User: What is the target, and where does the binder sit?

Expert: It is an Ascomycota dihydrofolate reductase, the enzyme that regenerates tetrahydrofolate. The site is a hydrophobic pocket bordered by helices and loops rich in lysine and arginine. All structures and binding outcomes here are computed, not measured.

User: The target is: MAGGKIPIVGIVACLQPEMGIGFRGGLPWRLPSEMKYFRQVTSLTKDPNKKNALIMGRKTWESIPPKFRPLPNRMNVIISRSFKDDFVHDKERSIVQSNSLANAIMNLESNFKEHLERIYVIGGGEVYSQIFSITDHWLITKINPLDKNATPAMDTFLDAKKLEEVFSEQDPAQLKEFLPPKVELPETDCDQRYSLEEKGYCFEFTLYNRK

The starting 75-residue minibinder is: QSELEELRRLLEENREKLGPENKKSYMADAAMELFAANGVDKEDAEDFIFHFFASGRDDEDKLLDAAVDFVRSFQ

Structure prediction before any mutation:
């Protein structure tokens, strides 16, 4: 039990300061370096004999063309209350379907503890609203427009107040130690933060741990 | 760069030949061809396609523009 729990990690990019995570079901930005970071973080592991799991909602899953799902080398976990069973594992395709987040996590812990390094939760907004009480860590890309007059509209938000009450932002060195070593981070700025500018935005990669 | 734009143009011209239910798959396959032609690793390319559609509002009509931008981010 102790030391054997699979860490549950929320991963999200959000617009500062209100932590906007979407508008009308989509994102106003397309940032190549942030997309590369997401791919490296969710696919790489410190233990070469383990993989990560990705939890997503059914709408997100169904938006992806069948040829491009499941993501390889990761267990793809699809959550929907419309599923009848609490846990169905298609071993050949490395897909799990579950009717609840709680059931999915419990079964992953029971059956896959030795094969999974981390459980990442990758969106959409309804899934994020469910996980705040169960996540151990958050990988948050903090985004600011370089031109404040070009600030995009948002209608979906991560609960910033709850995040700060329950989680603590870690030092950049702790982020680097948290990530598998092959995950690429930008050069640090003068404050030792992992930040860069791209396509009209400035963004920083950060780690939050549950207090 | 102009080679990427020409490839994009040719792929866009062919999409009109598909029924609506097949257009998403065609554009994704087209993006994969663009990535392969520009040396993008297959797994990185597949993850790009997944992330593009998983992010929501973006649709298949914008996929090739996003793919060109992604290739350029390595140059």
């Amino acid at each position: 039990m102790a030391g054997g729990k699979i860490p549950i990690v929320g991963i999200v990019a959000c617009l500062q300061p209100e932590m906007g995570i979407g508008f009308r079901g989509g994102l106003p930005w397309r940032l190549p370096s942030e997309m590369k970071y997401f791919r490296q973080v969710t696919s790489l592991t410190k233990d070469p004999n383990k993989k990560n799991a990705l939890i997503m909602g059914r709408k997100t899953w169904e938006s992806i063309p069948p040829k491009f799902r499941p993501l390889p080398n990761r267990m793809n976990v699809i959550i929907s209350r419309s599923f009848k069973d609490d846990f169905v594992h298609d071993k050949e395709r490395s897909i799990v379907q579950s009717n609840s987040l709680a059931n999915a996590i419990m079964n992953l812990e029971s059956n896959f503890k030795e094969h999974l390094e981390r459980i990442y939760v990758i969106g959409g907004g309804e899934v994020y609203s469910q996980i705040f009480s169960i996540t151990d860590h958050w990988l948050i890309t903090k985004i600011n427009p370089l031109d404040k007059n070009a600030t995009p509209a948002m209608d979906t938000f991560l609960d910033a107040k709850k995040l700060e009450e329950v989680f603590s932002e870690q030092d950049p060195a702790q982020l680097k130690e948290f990530l598998p070593p092959k995950v690429e981070l930008p050069e640090t700025d003068c404050d030792q933060r992992y930040s860069l500018e791209e396509k009209g935005y400035c963004f920083e990669f950060t780690l939050y741990n549950r207090k | 760069q102009s080679e990427l734009e020409e490839l994009r143009r040719l792929l866009e011209e062919n999409r009109e030949k598909l029924g609506p239910e097949n257009k998403k798959s065609y554009m994704a396959d087209a993006a994969m061809e663009l990535f392969a032609a520009n040396g993008v690793d297959k797994e990185d390319a597949e993850d790009f396609i997944f992330h593009f559609f998983a992010s929501g509002r973006d649709d298949e009509d914008k996929l090739l523009d996003a793919a060109v931008d992604f290739v350029r981010s390595f140059q």

Call the best design so far the template. Does K24→R/D44→Y send binding up, down, or leave it flat?

Expert: Up, by prediction, so this becomes the template. Binder R24 keeps the hydrogen bond to target S63's backbone. Y44 trades a salt bridge with target R39 for packing against target P32 and K36, while binder E43 and D47 take over pairing with that arginine. The added packing may explain the gain.

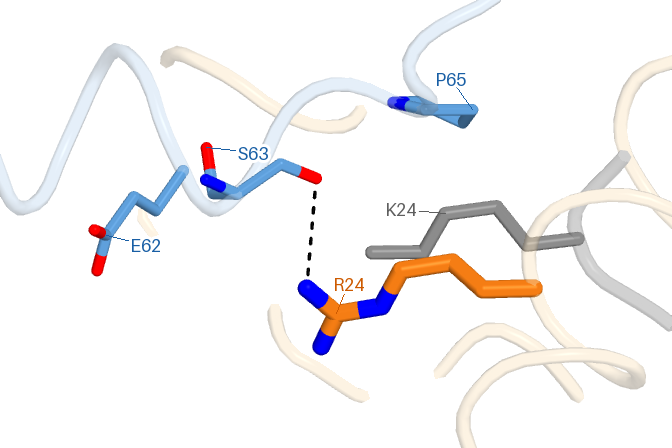
K24→R beside target E62, S63 and P65, with the old side chain gray, the new orange and target residues blue. Here and below, any dashes link polar atoms that lie close in one sampled model; the description keeps to bonds found in a majority of the models.

User: Summarise what E46→R/A66→Q does to binding.

Expert: Predicted binding is greatly reduced. Binder R46 still touches target F68 and adds a hydrogen bond to target K67's backbone, while Q66 leans on target R30. These contacts don't explain the drop, though arginine may suit this positive rim poorly.

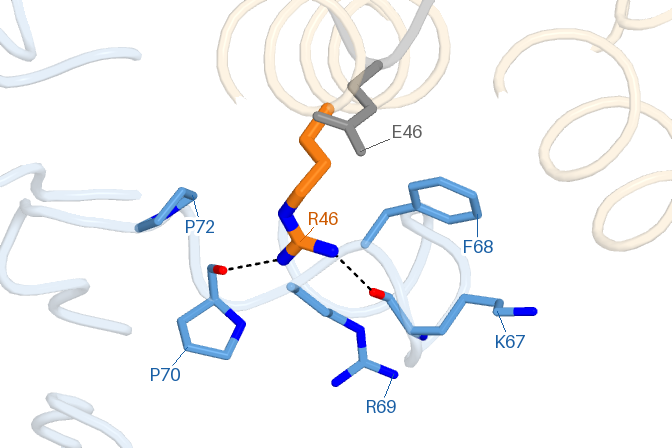
E46→R near target K67, F68 and P72.

User: With E46→R/F70→Y, would the binder hold on more firmly?

Expert: No, far less firmly, by prediction. In the template, E46 touches target F68 and F70 covers target P32 and M35. The variant cannot be placed reliably, so its contacts are unknown.

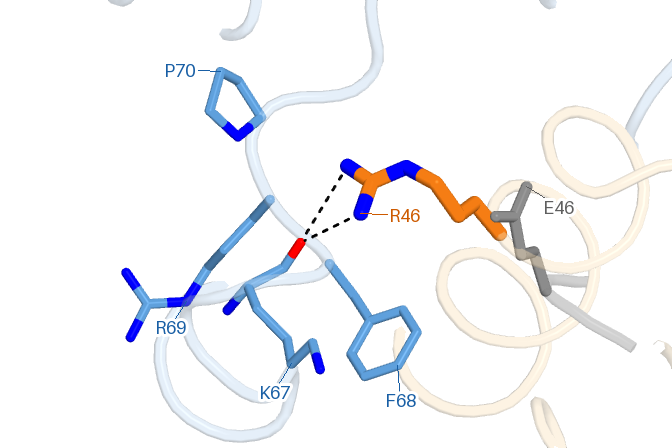
E46→R near target K67, F68 and R69.

User: Does R57→S/F70→Y grip more tightly?

Expert: Seemingly yes, as modelled, and both mutations carry forward. Binder S57 removes a positive charge near target R30 and forms a backbone hydrogen bond with target G25. Y70 lies against target P32 and K36. Relieved repulsion plausibly helps, and Y70's presence here points to R46 as the previous step's problem.

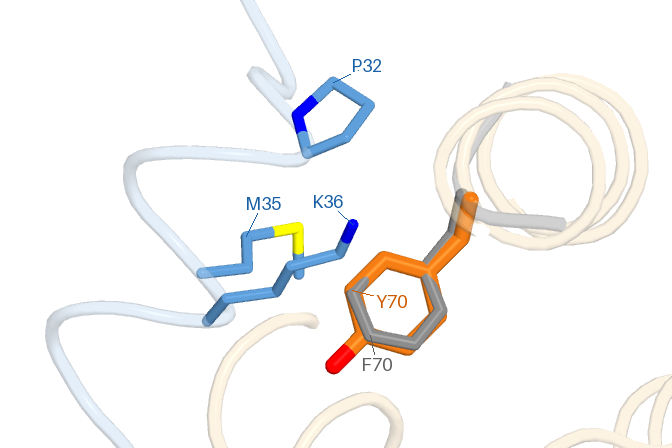
F70→Y by target P32, M35 and K36, with the old binder laid onto the new pose.

User: Does S73→E/F74→Y show enhanced affinity over the template?

Expert: No, predicted affinity is sharply diminished. Binder S73 hydrogen-bonds to target K36, and F74 packs against it. In the variant, E73 touches target K199 instead, Y74 has no stable partner and the binder shifts, suggesting that the original pair helps seat it.

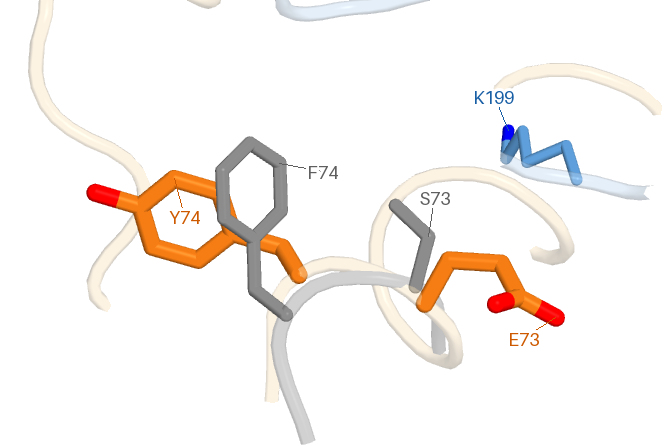
S73→E/F74→Y with target K199, the old binder laid onto the new pose.

User: Tell me whether S55→E/D59→N leaves binding better or worse.

Expert: Worse, in the prediction. Binder E55 touches target L27 as serine does, but N59 gives up the salt bridge to target R30. Either losing that pair or putting a charge beside leucine could be costly.

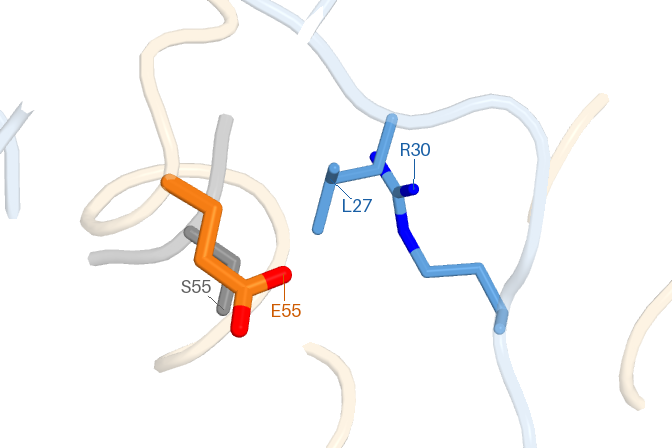
S55→E beside target L27 and R30.

User: Up, down, or flat for Y44→L/D59→A?

Expert: Far down, as computed. Binder Y44 packs against target K36 and R39 and hydrogen-bonds to target Q40, whereas leucine only grazes the arginine. A59 also forfeits the bridge to target R30. Both losses probably matter.

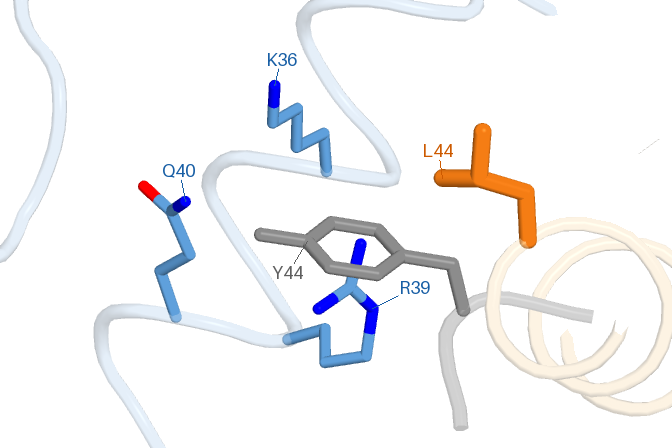
Y44→L beside target K36, R39 and Q40.

User: What is the binding consequence of E3→L/D69→S?

Expert: Enhanced predicted binding, making this the template. Binder S69 replaces a salt bridge to target K199 with a hydrogen bond, and binder D65 picks up the bridge, so the lysine has both partners. Position 3 has no lasting target contact either way, though its contribution cannot be excluded.

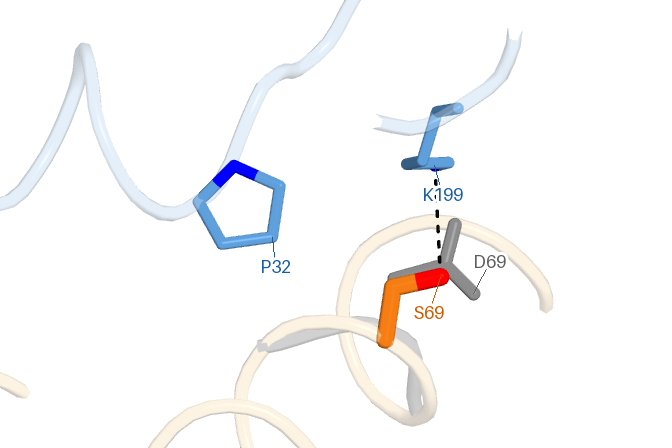
D69→S beside target P32 and K199.

User: Would H51→F/F53→M give a firmer hold?

Expert: No, a weaker one is predicted. Binder F51 keeps touching target M35 but loses histidine's hydrogen bond to target E34 and its contact with target F38. M53 retains target I64 while losing target S63 and P65. The pocket apparently rewards polar pairing and shape as well as hydrophobicity.

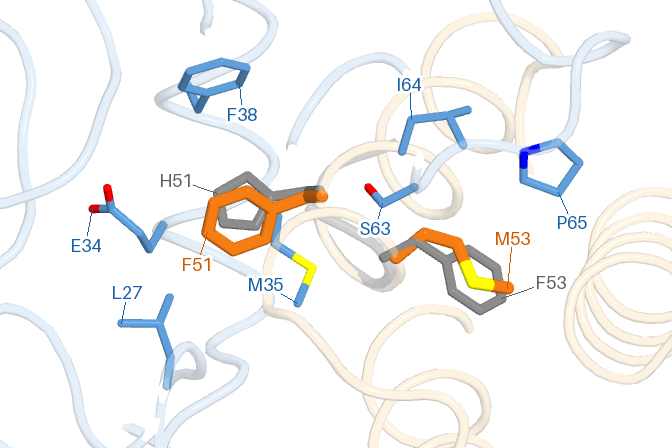
H51→F/F53→M among target E34, M35, F38, S63, I64 and P65.

User: Does R24→K/D65→N hold on more tightly?

Expert: Seemingly not; the modelled grip is similar, and the template stays. Binder K24 preserves the bond to target S63's backbone, and N65 turns the salt bridge with target K199 into a hydrogen bond. Both conservative swaps keep their partners.

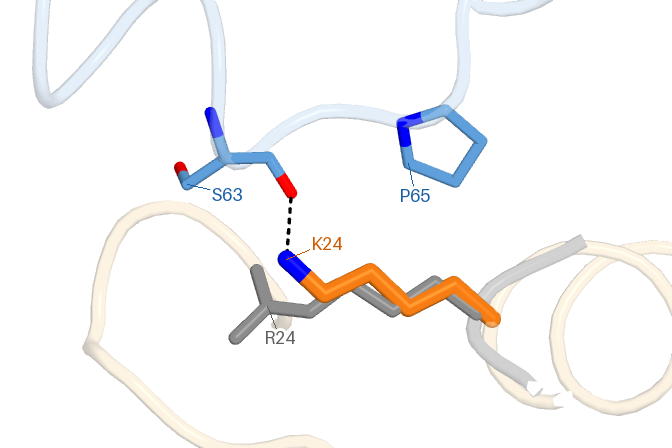
R24→K beside target S63 and P65.

User: Is affinity enhanced by R24→N/A28→K?

Expert: No, it is predicted to be greatly diminished. Template R24 bonds to target S63 and A28 nestles against target F68, but the variant has no dependable placement. A long, charged lysine may fit poorly in alanine's space.

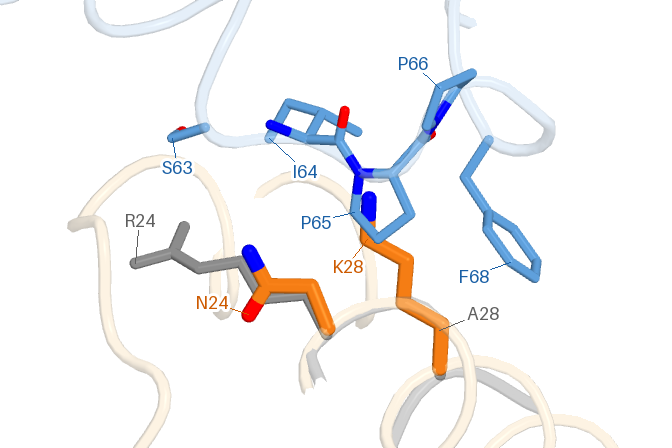
R24→N/A28→K near target S63, P65 and F68, with the variant laid onto the earlier pose.

User: Better or worse with A28→L/A54→I?

Expert: Much worse, as modelled. Binder L28 reaches beyond target F68 to target P65 and K67, and I54 presses on target T60, which alanine only brushes. The binder shifts, and its D47 loses the bridge to target R74. The extra bulk probably unseats it.

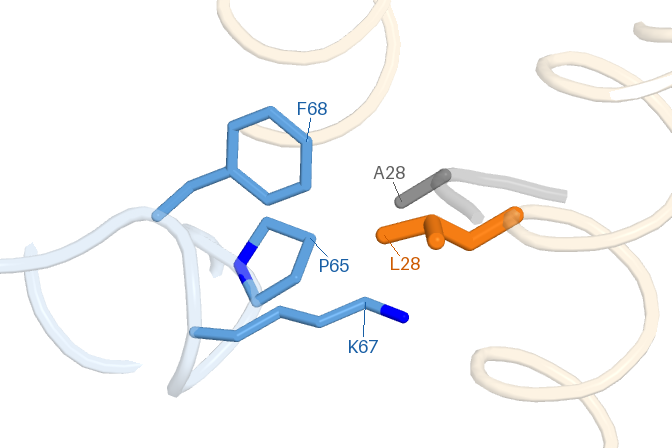
A28→L against target P65, K67 and F68.

User: Does R24→L/D47→Q move binding up, down, or neither?

Expert: Steeply down, by prediction. Binder L24 touches target S63 and P65, but its side chain cannot hydrogen-bond. Neutral Q47 loses the salt bridges to target R39 and R74. Those polar links look important, although this step cannot separate their effects.

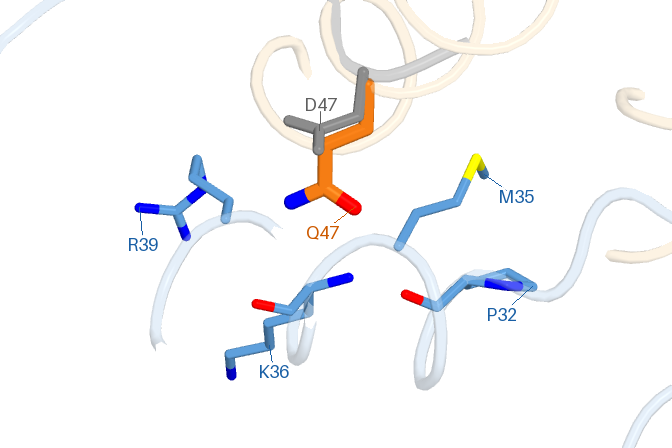
D47→Q near target M35 and R39, with the old binder laid onto the new pose.

User: Summarise the effect of D29→I/E46→Y.

Expert: Predicted binding is essentially unaltered, so the template stands. Binder I29 exchanges a salt bridge with target K67 for contact with target F68. Y46 packs against target F68 and P72, where glutamate makes little contact. New packing may offset lost charge pairing.

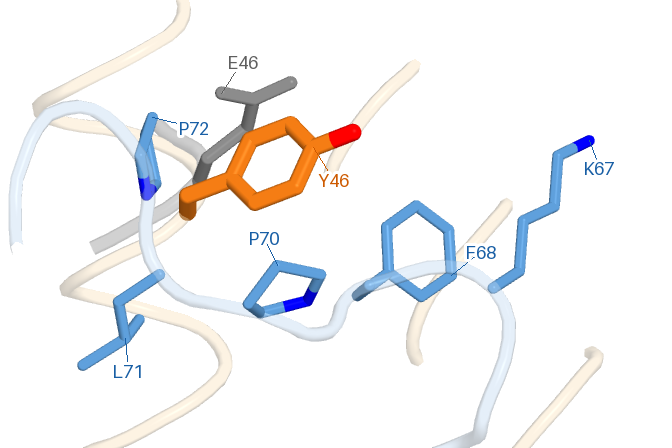
E46→Y beside target F68, L71 and P72.

User: Would the binder hold more firmly with A28→Q/K62→L?

Expert: No, a far weaker hold is expected. Template A28 meets target F68 and K62 skims target L27; the variant's pose is too uncertain to read. Every enlargement of binder A28 so far fares badly, hinting at tight space, though each comes with another mutation.

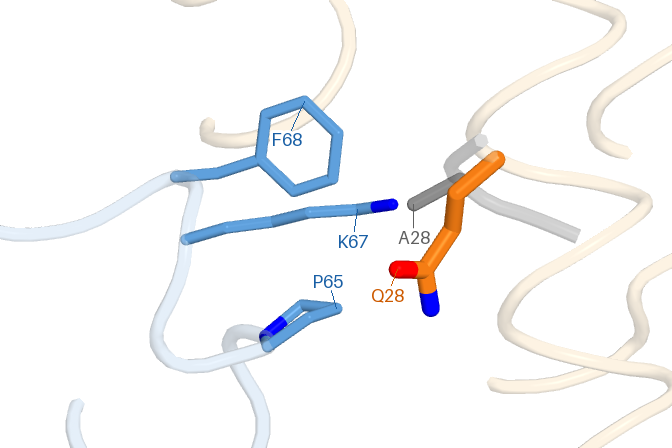
A28→Q near target P65, K67 and F68.

User: Does R24→H/Y70→F tighten the grip?

Expert: Seemingly not; the predicted grip loosens. Binder H24 still bonds to target S63, and F70 keeps tyrosine's contacts with target P32, M35 and K36. The cause may lie elsewhere: binder D47 loses its bridge to target R39, and binder F52 its backbone hydrogen bond to target R30.

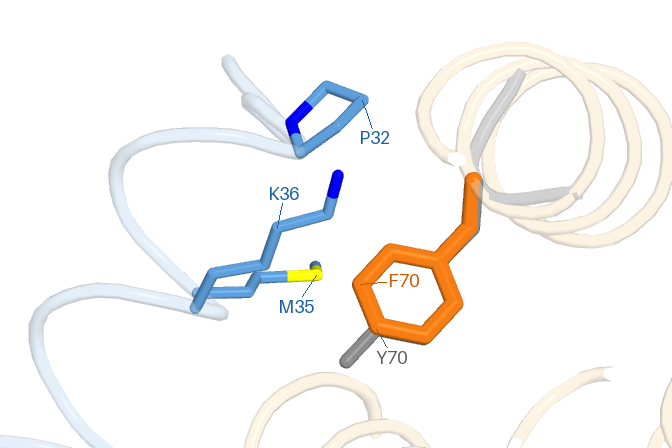
Y70→F against target P32, M35 and K36.

User: Which design comes out best overall?

Expert: The one carrying E3→L/K24→R/D44→Y/R57→S/D69→S/F70→Y. It is predicted to bind far better than the start, with a confidently modelled interface.

Its sequence is: QSLLEELRRLLEENREKLGPENKRSYMADAAMELFAANGVDKEYAEDFIFHFFASGSDDEDKLLDAAVSYVRSFQ

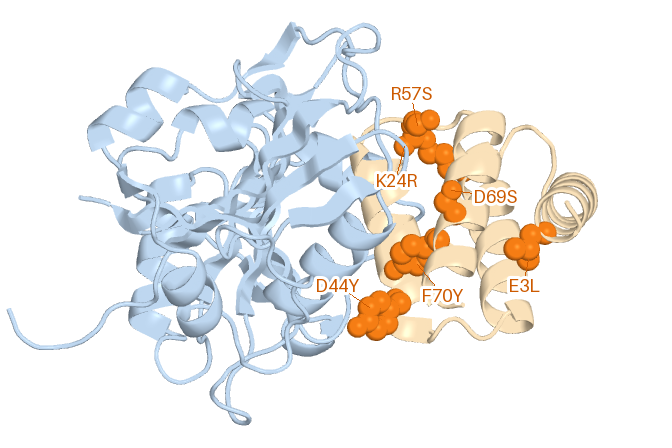
The final complex, with the target pale blue, the binder pale orange and side chains that differ from the start as orange spheres.

User: What does this target want from a binder?

Expert: The predictions favor an aromatic core on the binder's third helix. Binder F50, never mutated here, sits among target M56, I64, L71 and I122. F53 covers target I64 and P65, and H51 combines packing with a hydrogen bond to target E34.

Around that core, they favor acidic or polar partners for the positive rim: binder D47 for target R39 and R74, D59 for target R30, S73 for target K36, and D65 with S69 for target K199. They also favor tyrosines at binder positions 44 and 70, a long hydrogen-bond donor such as arginine or lysine at 24, and small residues at 28, 54 and 57.

They argue against arginine at binder 46 or 57, bulk at 28 or 54, and neutralising D47 or D59. Because the mutations come in pairs, each single-position preference remains an inference.